Student: A lone arginine stands among the many aspartates of this site, on a DUF4247 domain-containing protein from Rhodococcus. The target sequence is: MIGAALLATPACGSQARDHIADTYEYRGTSGDIDTYYSPDPVGTTVSRIVAEDEPAARQADGGNEYLRYDDDIVTVGAAPEGGSTITVEDLDGRYSSGGFVFLGPGFTPGSPAAGNPAGGSGSAK

The three-helix minibinder starts as: MKELKKLVKRVKRGIYLMKHTAKKTGDKELLREAEERFAILKSVENMIDSMEELVEEFKEAGLYEKYMKDQEEEFQKKFKKYLEELLNQ

Here is the predicted structure of the unmutated complex.
């Protein structure tokens, strides 16, 4: 009943953002970026998130893992106290300004959605 | 619709915080309230997605300016107000 069955209604939107908010310790919001904490290493944390919701694009860089979804981009990196820091942000900010193009295909504004049937944010608006 | 989707995300964040608090404290009534609010929010998300799809259909048919533009604007105004009220709860 709890979690996925809260409404027994058809789900639309990003499962990764919902999963992260439901699963990990909230640490705060700065601007449009939400920050969470995982006690697990980066690789383990990423594997759990991907198992819940497959991203449209995935790339490792500089010790961070970047997961691009239809409406969000998720970054997982090592936390100073151990474990992992997870950030979740909309595609409206840095992403739409090209802030993630260094990661390659799939992180350029306008990249294809992850199979979202309608209302996806894969196109620039 | 972008603004509406941002408001939905903010309301969801609050609901997940309610859910975590309820689980930590064993407060079953707070958990039930969080689940009820989540149900309402999912319905709102579905309506937003449906409106986006309808808008695209009217644009493809060349009928958006004549028949849909004012309705979309009224929809966004009403739903923005409703979502902002949810944030103040």
């Amino acid at each position: 009943m709890i979690g996925a069955a809260l409404l027994a209604t058809p789900a639309c939107g990003s499962q990764a953002r919902d999963h992260i908010a439901d699963t990990y310790e909230y640490r705060g919001t700065s601007g449009d970026i939400d920050t969470y904490y995982s006690p697990d290493p980066v690789g383990t944390t990423v594997s759990r998130i991907v198992a819940e919701d497959e991203p449209a694009a995935r790339q490792a860089d500089g010790g961070n893992e970047y997961l691009r979804y239809d409406d969000d981009i998720v970054t997982v990196g090592a936390a100073p106290e151990g474990g992992s820091t997870i950030t979740v942000e909309d595609l409206d900010g840095r992403y739409s300004s090209g802030g993630f193009v260094f990661l390659g295909p799939g992180f350029t504004p306008g990249s294809p959605a992850a199979g979202n049937p309608a209302g996806g944010s894969g196109s620039a608006k | 619709m972008k603004e509406l989707k941002k408001l939905v995300k903010r309301v969801k964040r609050g609901i997940y915080l309610m859910k975590h608090t309820a689980k930590k404290t064993g407060d079953k009534e707070l958990l039930r309230e969080a689940e009820e609010r989540f149900a309402i929010l999912k319905s709102v998300e579905n309506m937003i997605d449906s409106m986006e799809e309808l808008v695209e259909e009217f644009k493809e048919a060349g009928l958006y300016e004549k028949y849909m533009k004012d309705q979309e604007e009224e929809f966004q105004k009403k739903f923005k107000k409703y979502l902002e009220e949810l944030l103040n709860q």

How do they meet?

Tutor: The binder's first helix lays lysines and an arginine against the aspartates around the target's R17. The structures here are computed rather than measured, as is every verdict on whether binding rises, falls or holds. Each candidate mutates the best binder so far, the incumbent, and its mutations carry forward only if it takes over.

Student: Take K6E/L17F/L31I. K6 forms salt bridges with target D32 and D92, L17 rests on target Y26, and L31 has no steady contact. Is the predicted effect on affinity enhancing, neutral or detrimental?

Tutor: Detrimental, and no reliable pose emerges. A glutamate facing two aspartates probably repels them, though the other mutations may contribute.

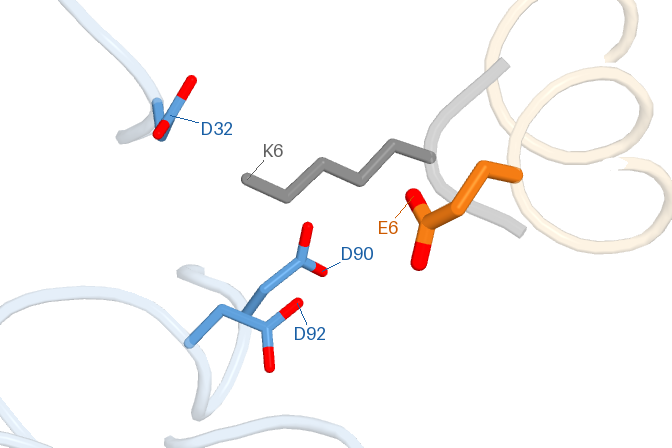
K6E near target D32, D90 and D92, with the old side chain gray, the new one orange and target residues blue. Throughout, dashed lines are the polar contacts of just the one model drawn; some don't hold up in repeat predictions, and the text doesn't count them.

Student: F38, in the second helix, has no lasting hold on the target. Predicted gain, loss or no change from F38I?

Tutor: Essentially no change, so the incumbent stays. Isoleucine makes no steady contact either, but the pose shifts. R13 gains a hydrogen bond to target T29 and E45 nears the like-charged target D18, while K9 loses target D72 and Y16 loses target D18.

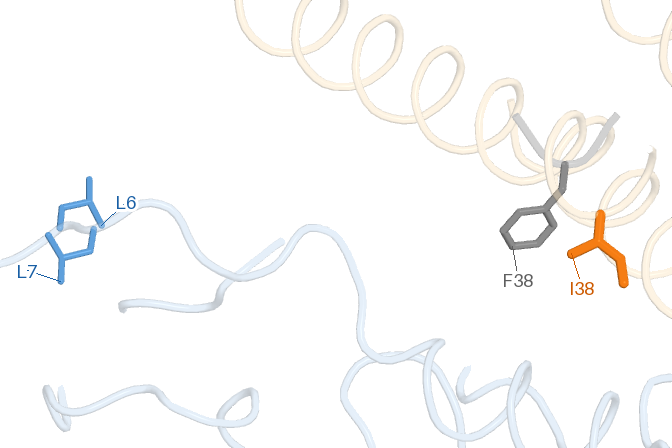
F38I with target L6 and L7.

Student: Y16 lies against target D18, A21 and D22, while E35 has no regular partner. Is Y16N/E35K predicted to gain affinity?

Tutor: No, predicted affinity falls sharply, and the binder cannot be placed with confidence. Asparagine probably cannot cover the target helix as a ring does, but E35K clouds the attribution.

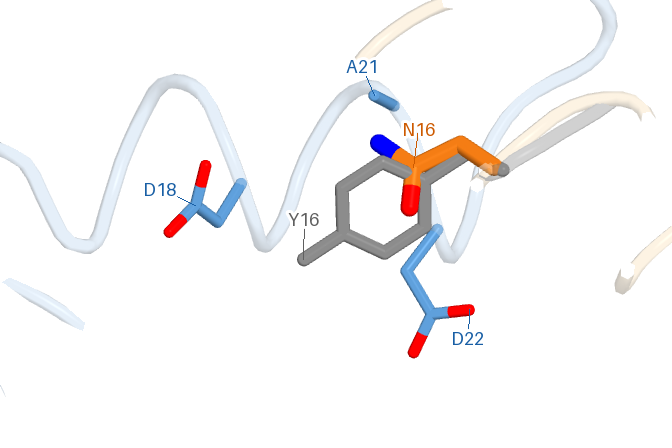
Y16N overlaid on the incumbent's pose, near target D18, A21 and D22.

Student: K12R/Y16N changes that tyrosine along with K12, which touches target D18 and pairs with its charge. How would you classify the predicted effect?

Tutor: Strongly detrimental, with no dependable pose. Arginine keeps the positive charge, so suspicion falls on Y16N, the mutation shared with the previous candidate.

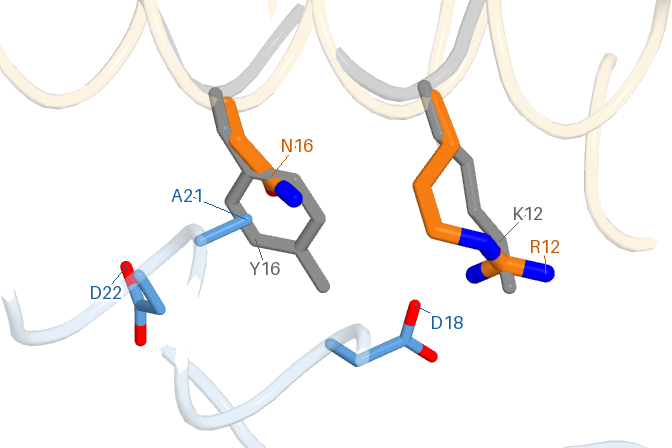
Y16N and K12R overlaid on the incumbent's pose, near target D18, A21 and D22.

Student: E52, in the second helix, makes no consistent target contact. Is a gain, a loss or no change expected from E52K?

Tutor: No real change, and it is not kept. Lysine finds no partner either, which may be why reversing the charge matters so little.

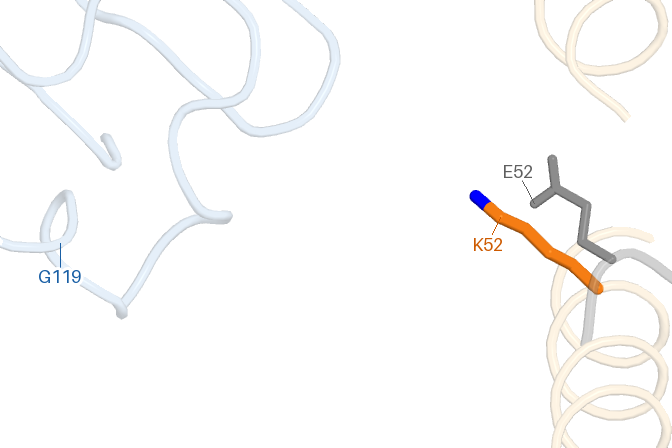
E52K with target G119.

Student: R13 forms a salt bridge with target D34, while Q71 and E84 in the third helix have no steady contacts. Does R13T/Q71P/E84K raise predicted affinity?

Tutor: Yes, and this becomes the incumbent. The pose shifts, and T13 nestles against target Y26 while hydrogen bonding to target D34. The binder's R10 now supplies the salt bridge to that aspartate, despite approaching target R17. A compact threonine may let the helix seat better. P71 and K84 stay off the target, but their share of the gain cannot be separated.

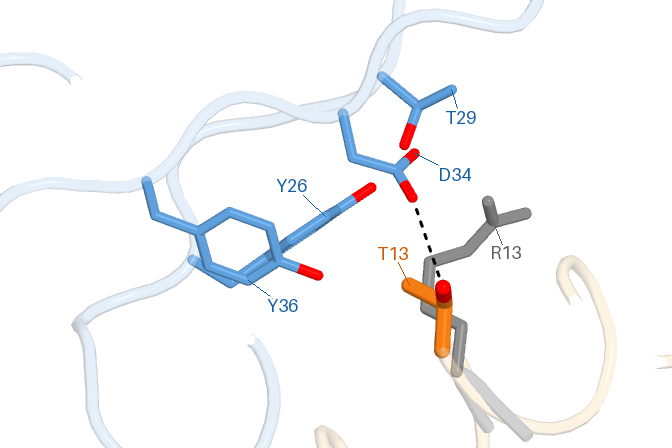
R13T among target Y26, T29, D34 and Y36.

Student: R10M/T13E/Y16R replaces both partners of target D34, plus the tyrosine on target D18, A21 and D22. Enhancing, neutral or detrimental in the prediction?

Tutor: Severely detrimental, leaving no trustworthy pose. Methionine cannot form the salt bridge, glutamate brings negative charge toward an aspartate, and the ring is gone. Any of these could be responsible.

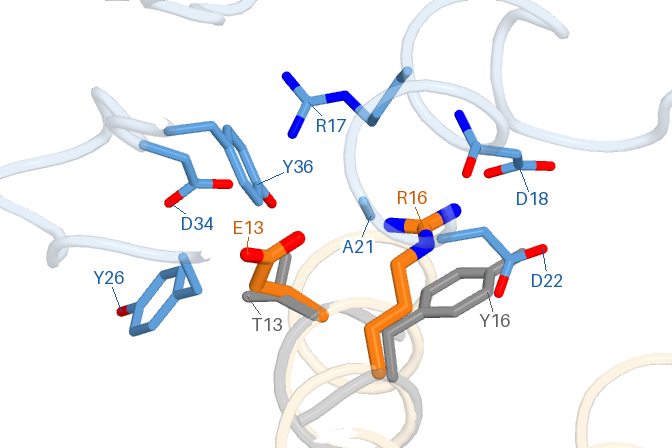
Y16R and T13E overlaid on the incumbent's pose, near target D18, A21, D22, Y26 and D34.

Student: K2 pairs with target D92, and F79 in the third helix has no stable contact. Computed gain, loss or no change from K2H/F79L?

Tutor: A gain, and both mutations carry forward. H2 hydrogen bonds to target D90 and D92 and leans on the latter, while K9 picks up a salt bridge to target D90. The histidine ring plausibly fits this pair of acids well, although L79, still without a target contact, could help indirectly.

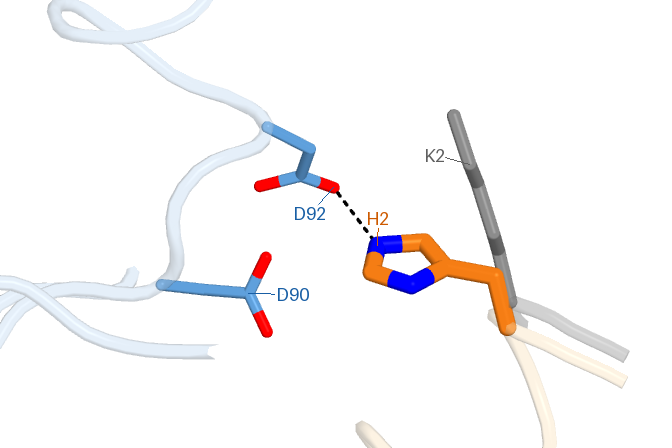
K2H beside target D90 and D92.

Student: H2D/T13N changes that histidine between target D90 and D92, and the threonine against target Y26 and D34. Is affinity expected to improve?

Tutor: No, it is expected to drop steeply, and the placement becomes uncertain. Aspartate would crowd a third acid against two, and asparagine lacks threonine's methyl group for packing. Both may matter.

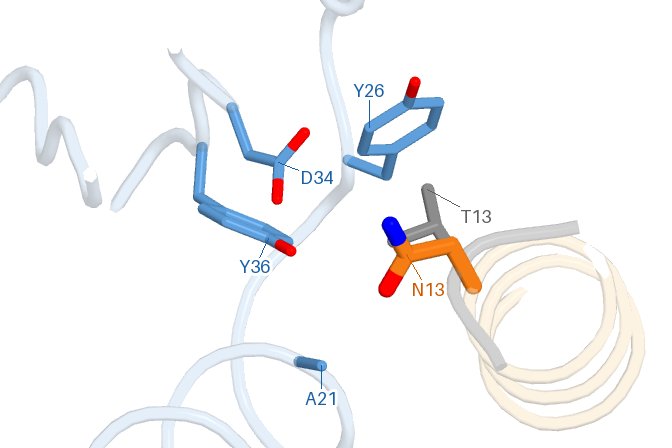
T13N near target A21, Y26, D34 and Y36.

Student: In the incumbent, E45 of the second helix touches target C12. How does the prediction classify E45Q?

Tutor: As detrimental. Glutamine has no steady contact, and H2 loses its hydrogen bond to target D90. The two side chains are similar in size, so the charge may help position the binder, but the contacts do not show how.

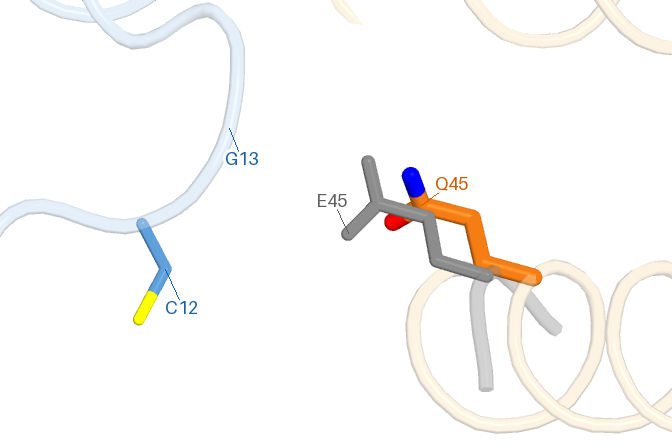
E45Q beside target C12 and G13.

Student: T13 meets target Y26 and D34, while D49 sits against target C12 and hydrogen bonds to its backbone. Modelled gain, loss or no change from T13N/D49W?

Tutor: A large loss, with no convincing pose. Tryptophan may be too bulky for that loop and cannot accept the hydrogen bond as aspartate would. Yet T13N also appears in an earlier heavy loss, so the blame is unresolved.

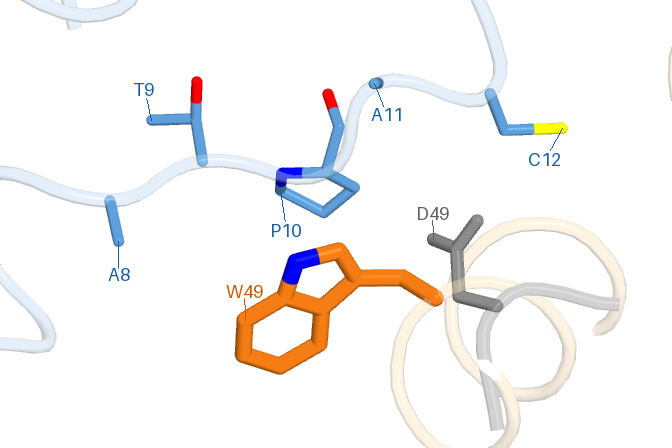
D49W by the target stretch from A8 to C12.

Student: Now Y16N alone, replacing the ring on target D18, A21 and D22. Is it a predicted gain in affinity?

Tutor: No, predicted affinity is much lower. The pose shifts, with N16 touching target Y26 and hydrogen bonding to target Y36. K9 and T13 find new packing, but H2 and K9 lose their polar links to target D90, and H2 stops packing against target D92. The tyrosine seems to hold the whole helix in register.

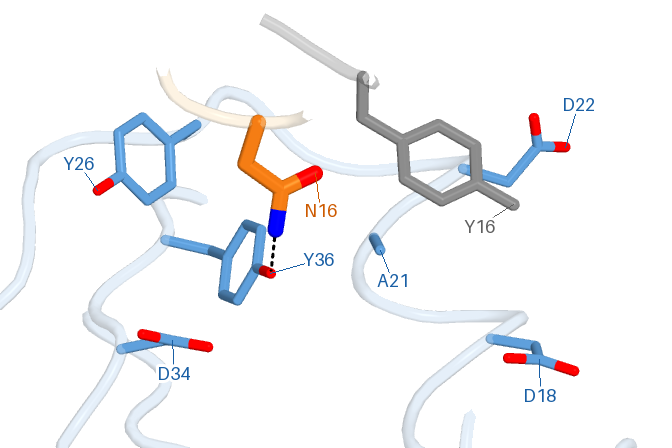
Y16N with target D18, A21, D22, Y26, D34 and Y36.

Student: L41, in the second helix, makes no persistent target contact. Would you class the computed effect of L41M as enhancing, neutral or detrimental?

Tutor: Enhancing, making it the new incumbent. Methionine has no steady contact either, and K12 even stops packing against target D18. The contacts do not explain this gain.

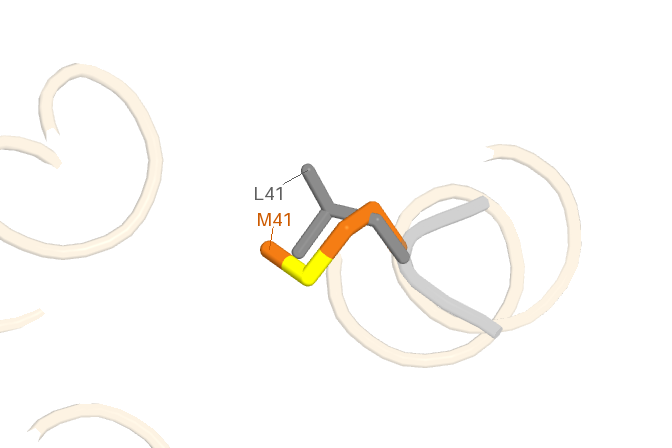
L41M, with no target residue close enough to draw.

Student: K9 lies along target R17 despite their like charges, bridges to target D72 and D90, and hydrogen bonds to the backbone of target D71. Predicted gain, loss or no change from K9Q?

Tutor: A heavy loss. Of those contacts, glutamine keeps only the packing on target R17. H2 loses its bond to target D90, and K6 gains a salt bridge there but packs no longer on target D92. New hydrogen bonds from H20 to the backbone of target A21 and D22 do not compensate. Pairing with the acids apparently outweighs having an arginine for a neighbor.

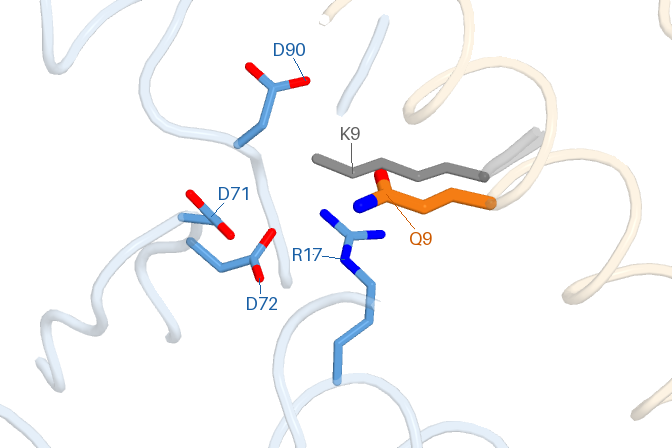
K9Q among target R17, D71, D72 and D90.

Student: K6 bridges to target D32 and D92 and brushes target D90. E45 touches target C12, and D49 meets target A11 and C12, including the backbone hydrogen bond. Does K6R/E45F/D49M improve modelled affinity?

Tutor: No, modelled affinity plunges and no clear pose remains. Arginine preserves the charge, so replacing two acids with hydrophobic residues beside the loop is the likelier cause, though K6R is not cleared.

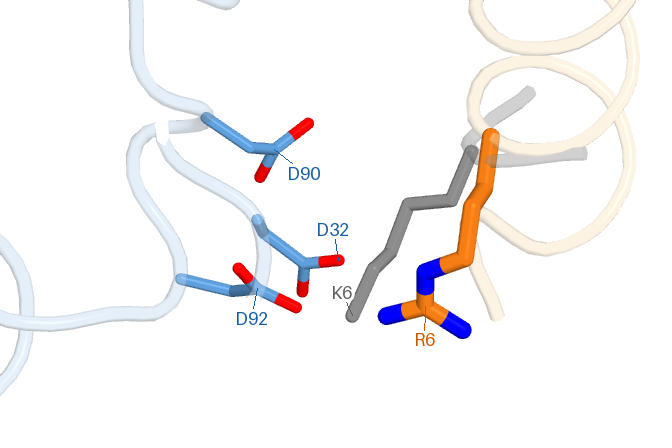
K6R overlaid on the incumbent's pose, near target D32, D90 and D92.

Student: R10 pairs with target D34 near target R17, Y16 covers target D18, A21 and D22, and I48 contacts target C12. Which class is predicted for R10E/Y16H/I48F?

Tutor: Strongly detrimental, and the docking is unreliable. Glutamate probably repels target D34, histidine offers a smaller ring, and phenylalanine may crowd the loop. Their effects cannot be told apart.

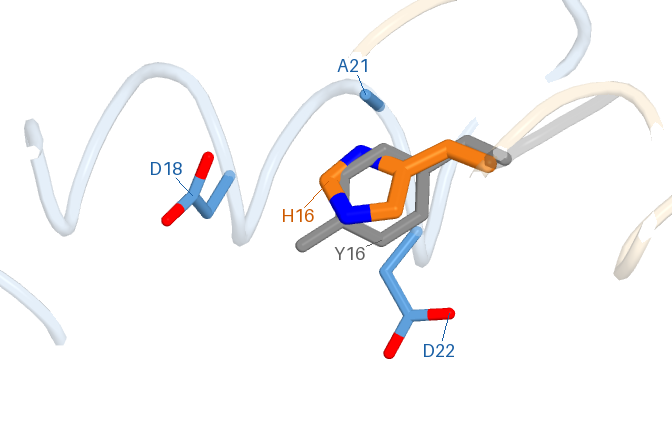
Y16H overlaid on the incumbent's pose, near target D18, A21 and D22.

Student: Y16R by itself swaps the tyrosine on target D18, A21 and D22 for a positive side chain. Expected gain, loss or no change?

Tutor: A large loss, without a credible pose. Even with two aspartates nearby, charge does not replace the ring. As with asparagine, the likely shortfall is broad, rigid packing against the target helix.

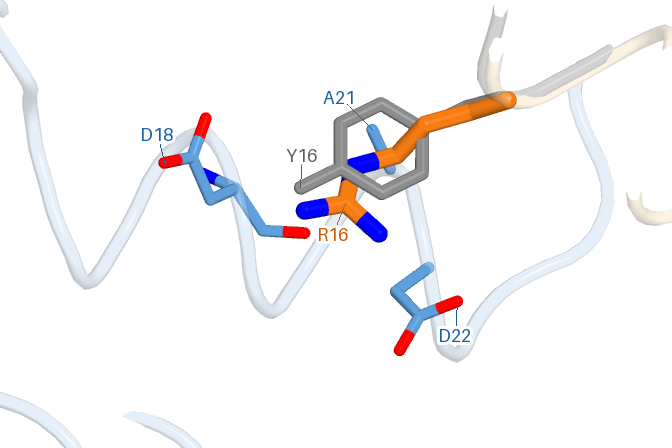
Y16R overlaid on the incumbent's pose, near target D18, A21 and D22.

Student: R10Y replaces the arginine that bridges to target D34 close to target R17. Does predicted affinity rise?

Tutor: No, it falls a long way, and the binder has no settled position. Tyrosine removes the like-charge encounter but also the salt bridge, which seems to matter more. Its shape may fit poorly too.

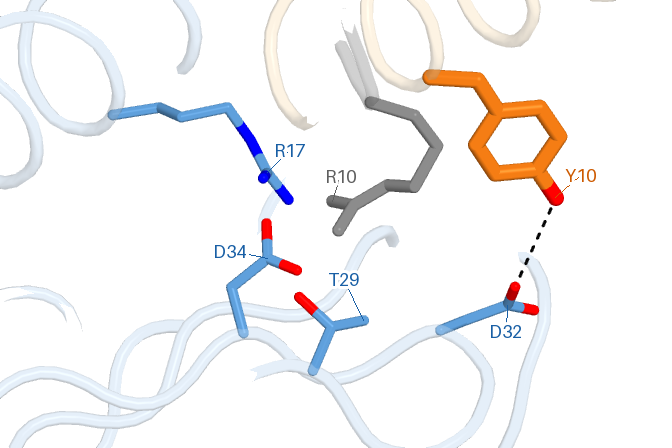
R10Y near target R17, T29, D32 and D34.

Student: K9E reverses the charge of the lysine lying between target R17, D71, D72 and D90. Is the computed effect enhancing, neutral or detrimental?

Tutor: Highly detrimental, with no pose to rely on. Glutamate might attract target R17, but it would face several aspartates. Together with K9Q, this suggests the position needs a positive charge.

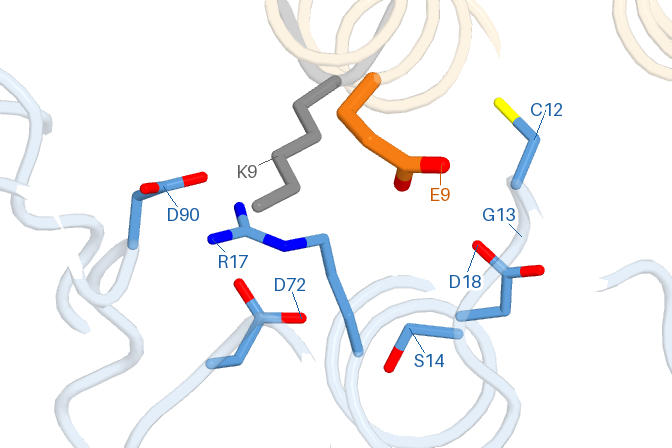
K9E overlaid on the incumbent's pose, near target R17, D18, D72 and D90.

Student: Which design comes out best overall?

Tutor: The one carrying K2H/R13T/L41M/Q71P/F79L/E84K. It is predicted to bind far better than the start, with a confidently modelled interface. Its sequence is: MHELKKLVKRVKTGIYLMKHTAKKTGDKELLREAEERFAIMKSVENMIDSMEELVEEFKEAGLYEKYMKDPEEEFQKKLKKYLKELLNQ

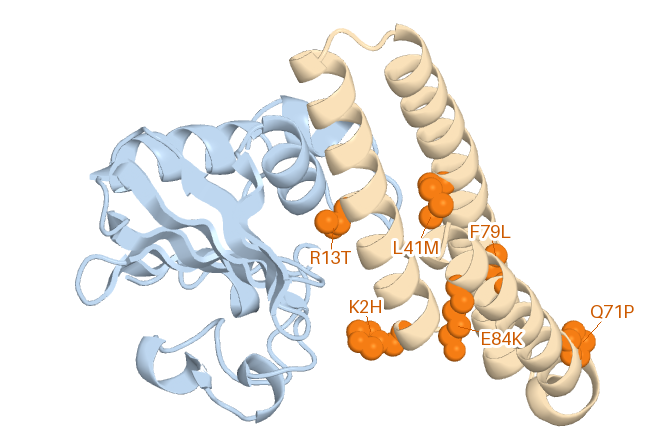
The final complex, with the target pale blue, the binder pale orange and side chains that differ from the start as orange spheres.

Student: So what does this target want from a binder?

Tutor: The predictions favor a helix that combines positive charges with an aromatic anchor. Single mutations give the firmest evidence: keep K9 for target D72 and D90, R10 for target D34, and Y16 across target D18, A21 and D22. The binder's K6, K12 and K19 add further salt bridges, though none is tested alone.

Histidine at position 2 appears to suit target D90 and D92, and a compact threonine at 13 joins L17 against target Y26, but both arrive with other mutations. On the second helix, E45, I48 and D49 meet the loop around target C12, and even glutamine at 45 is disfavored. Methionine at 41 is preferred for reasons the contacts leave open.

The predictions argue against putting acids opposite the aspartates, giving up a salt bridge to avoid target R17, or trading Y16 for a small polar or positive side chain. Less certainly, they also disfavor large hydrophobic residues beside the target's C12 loop.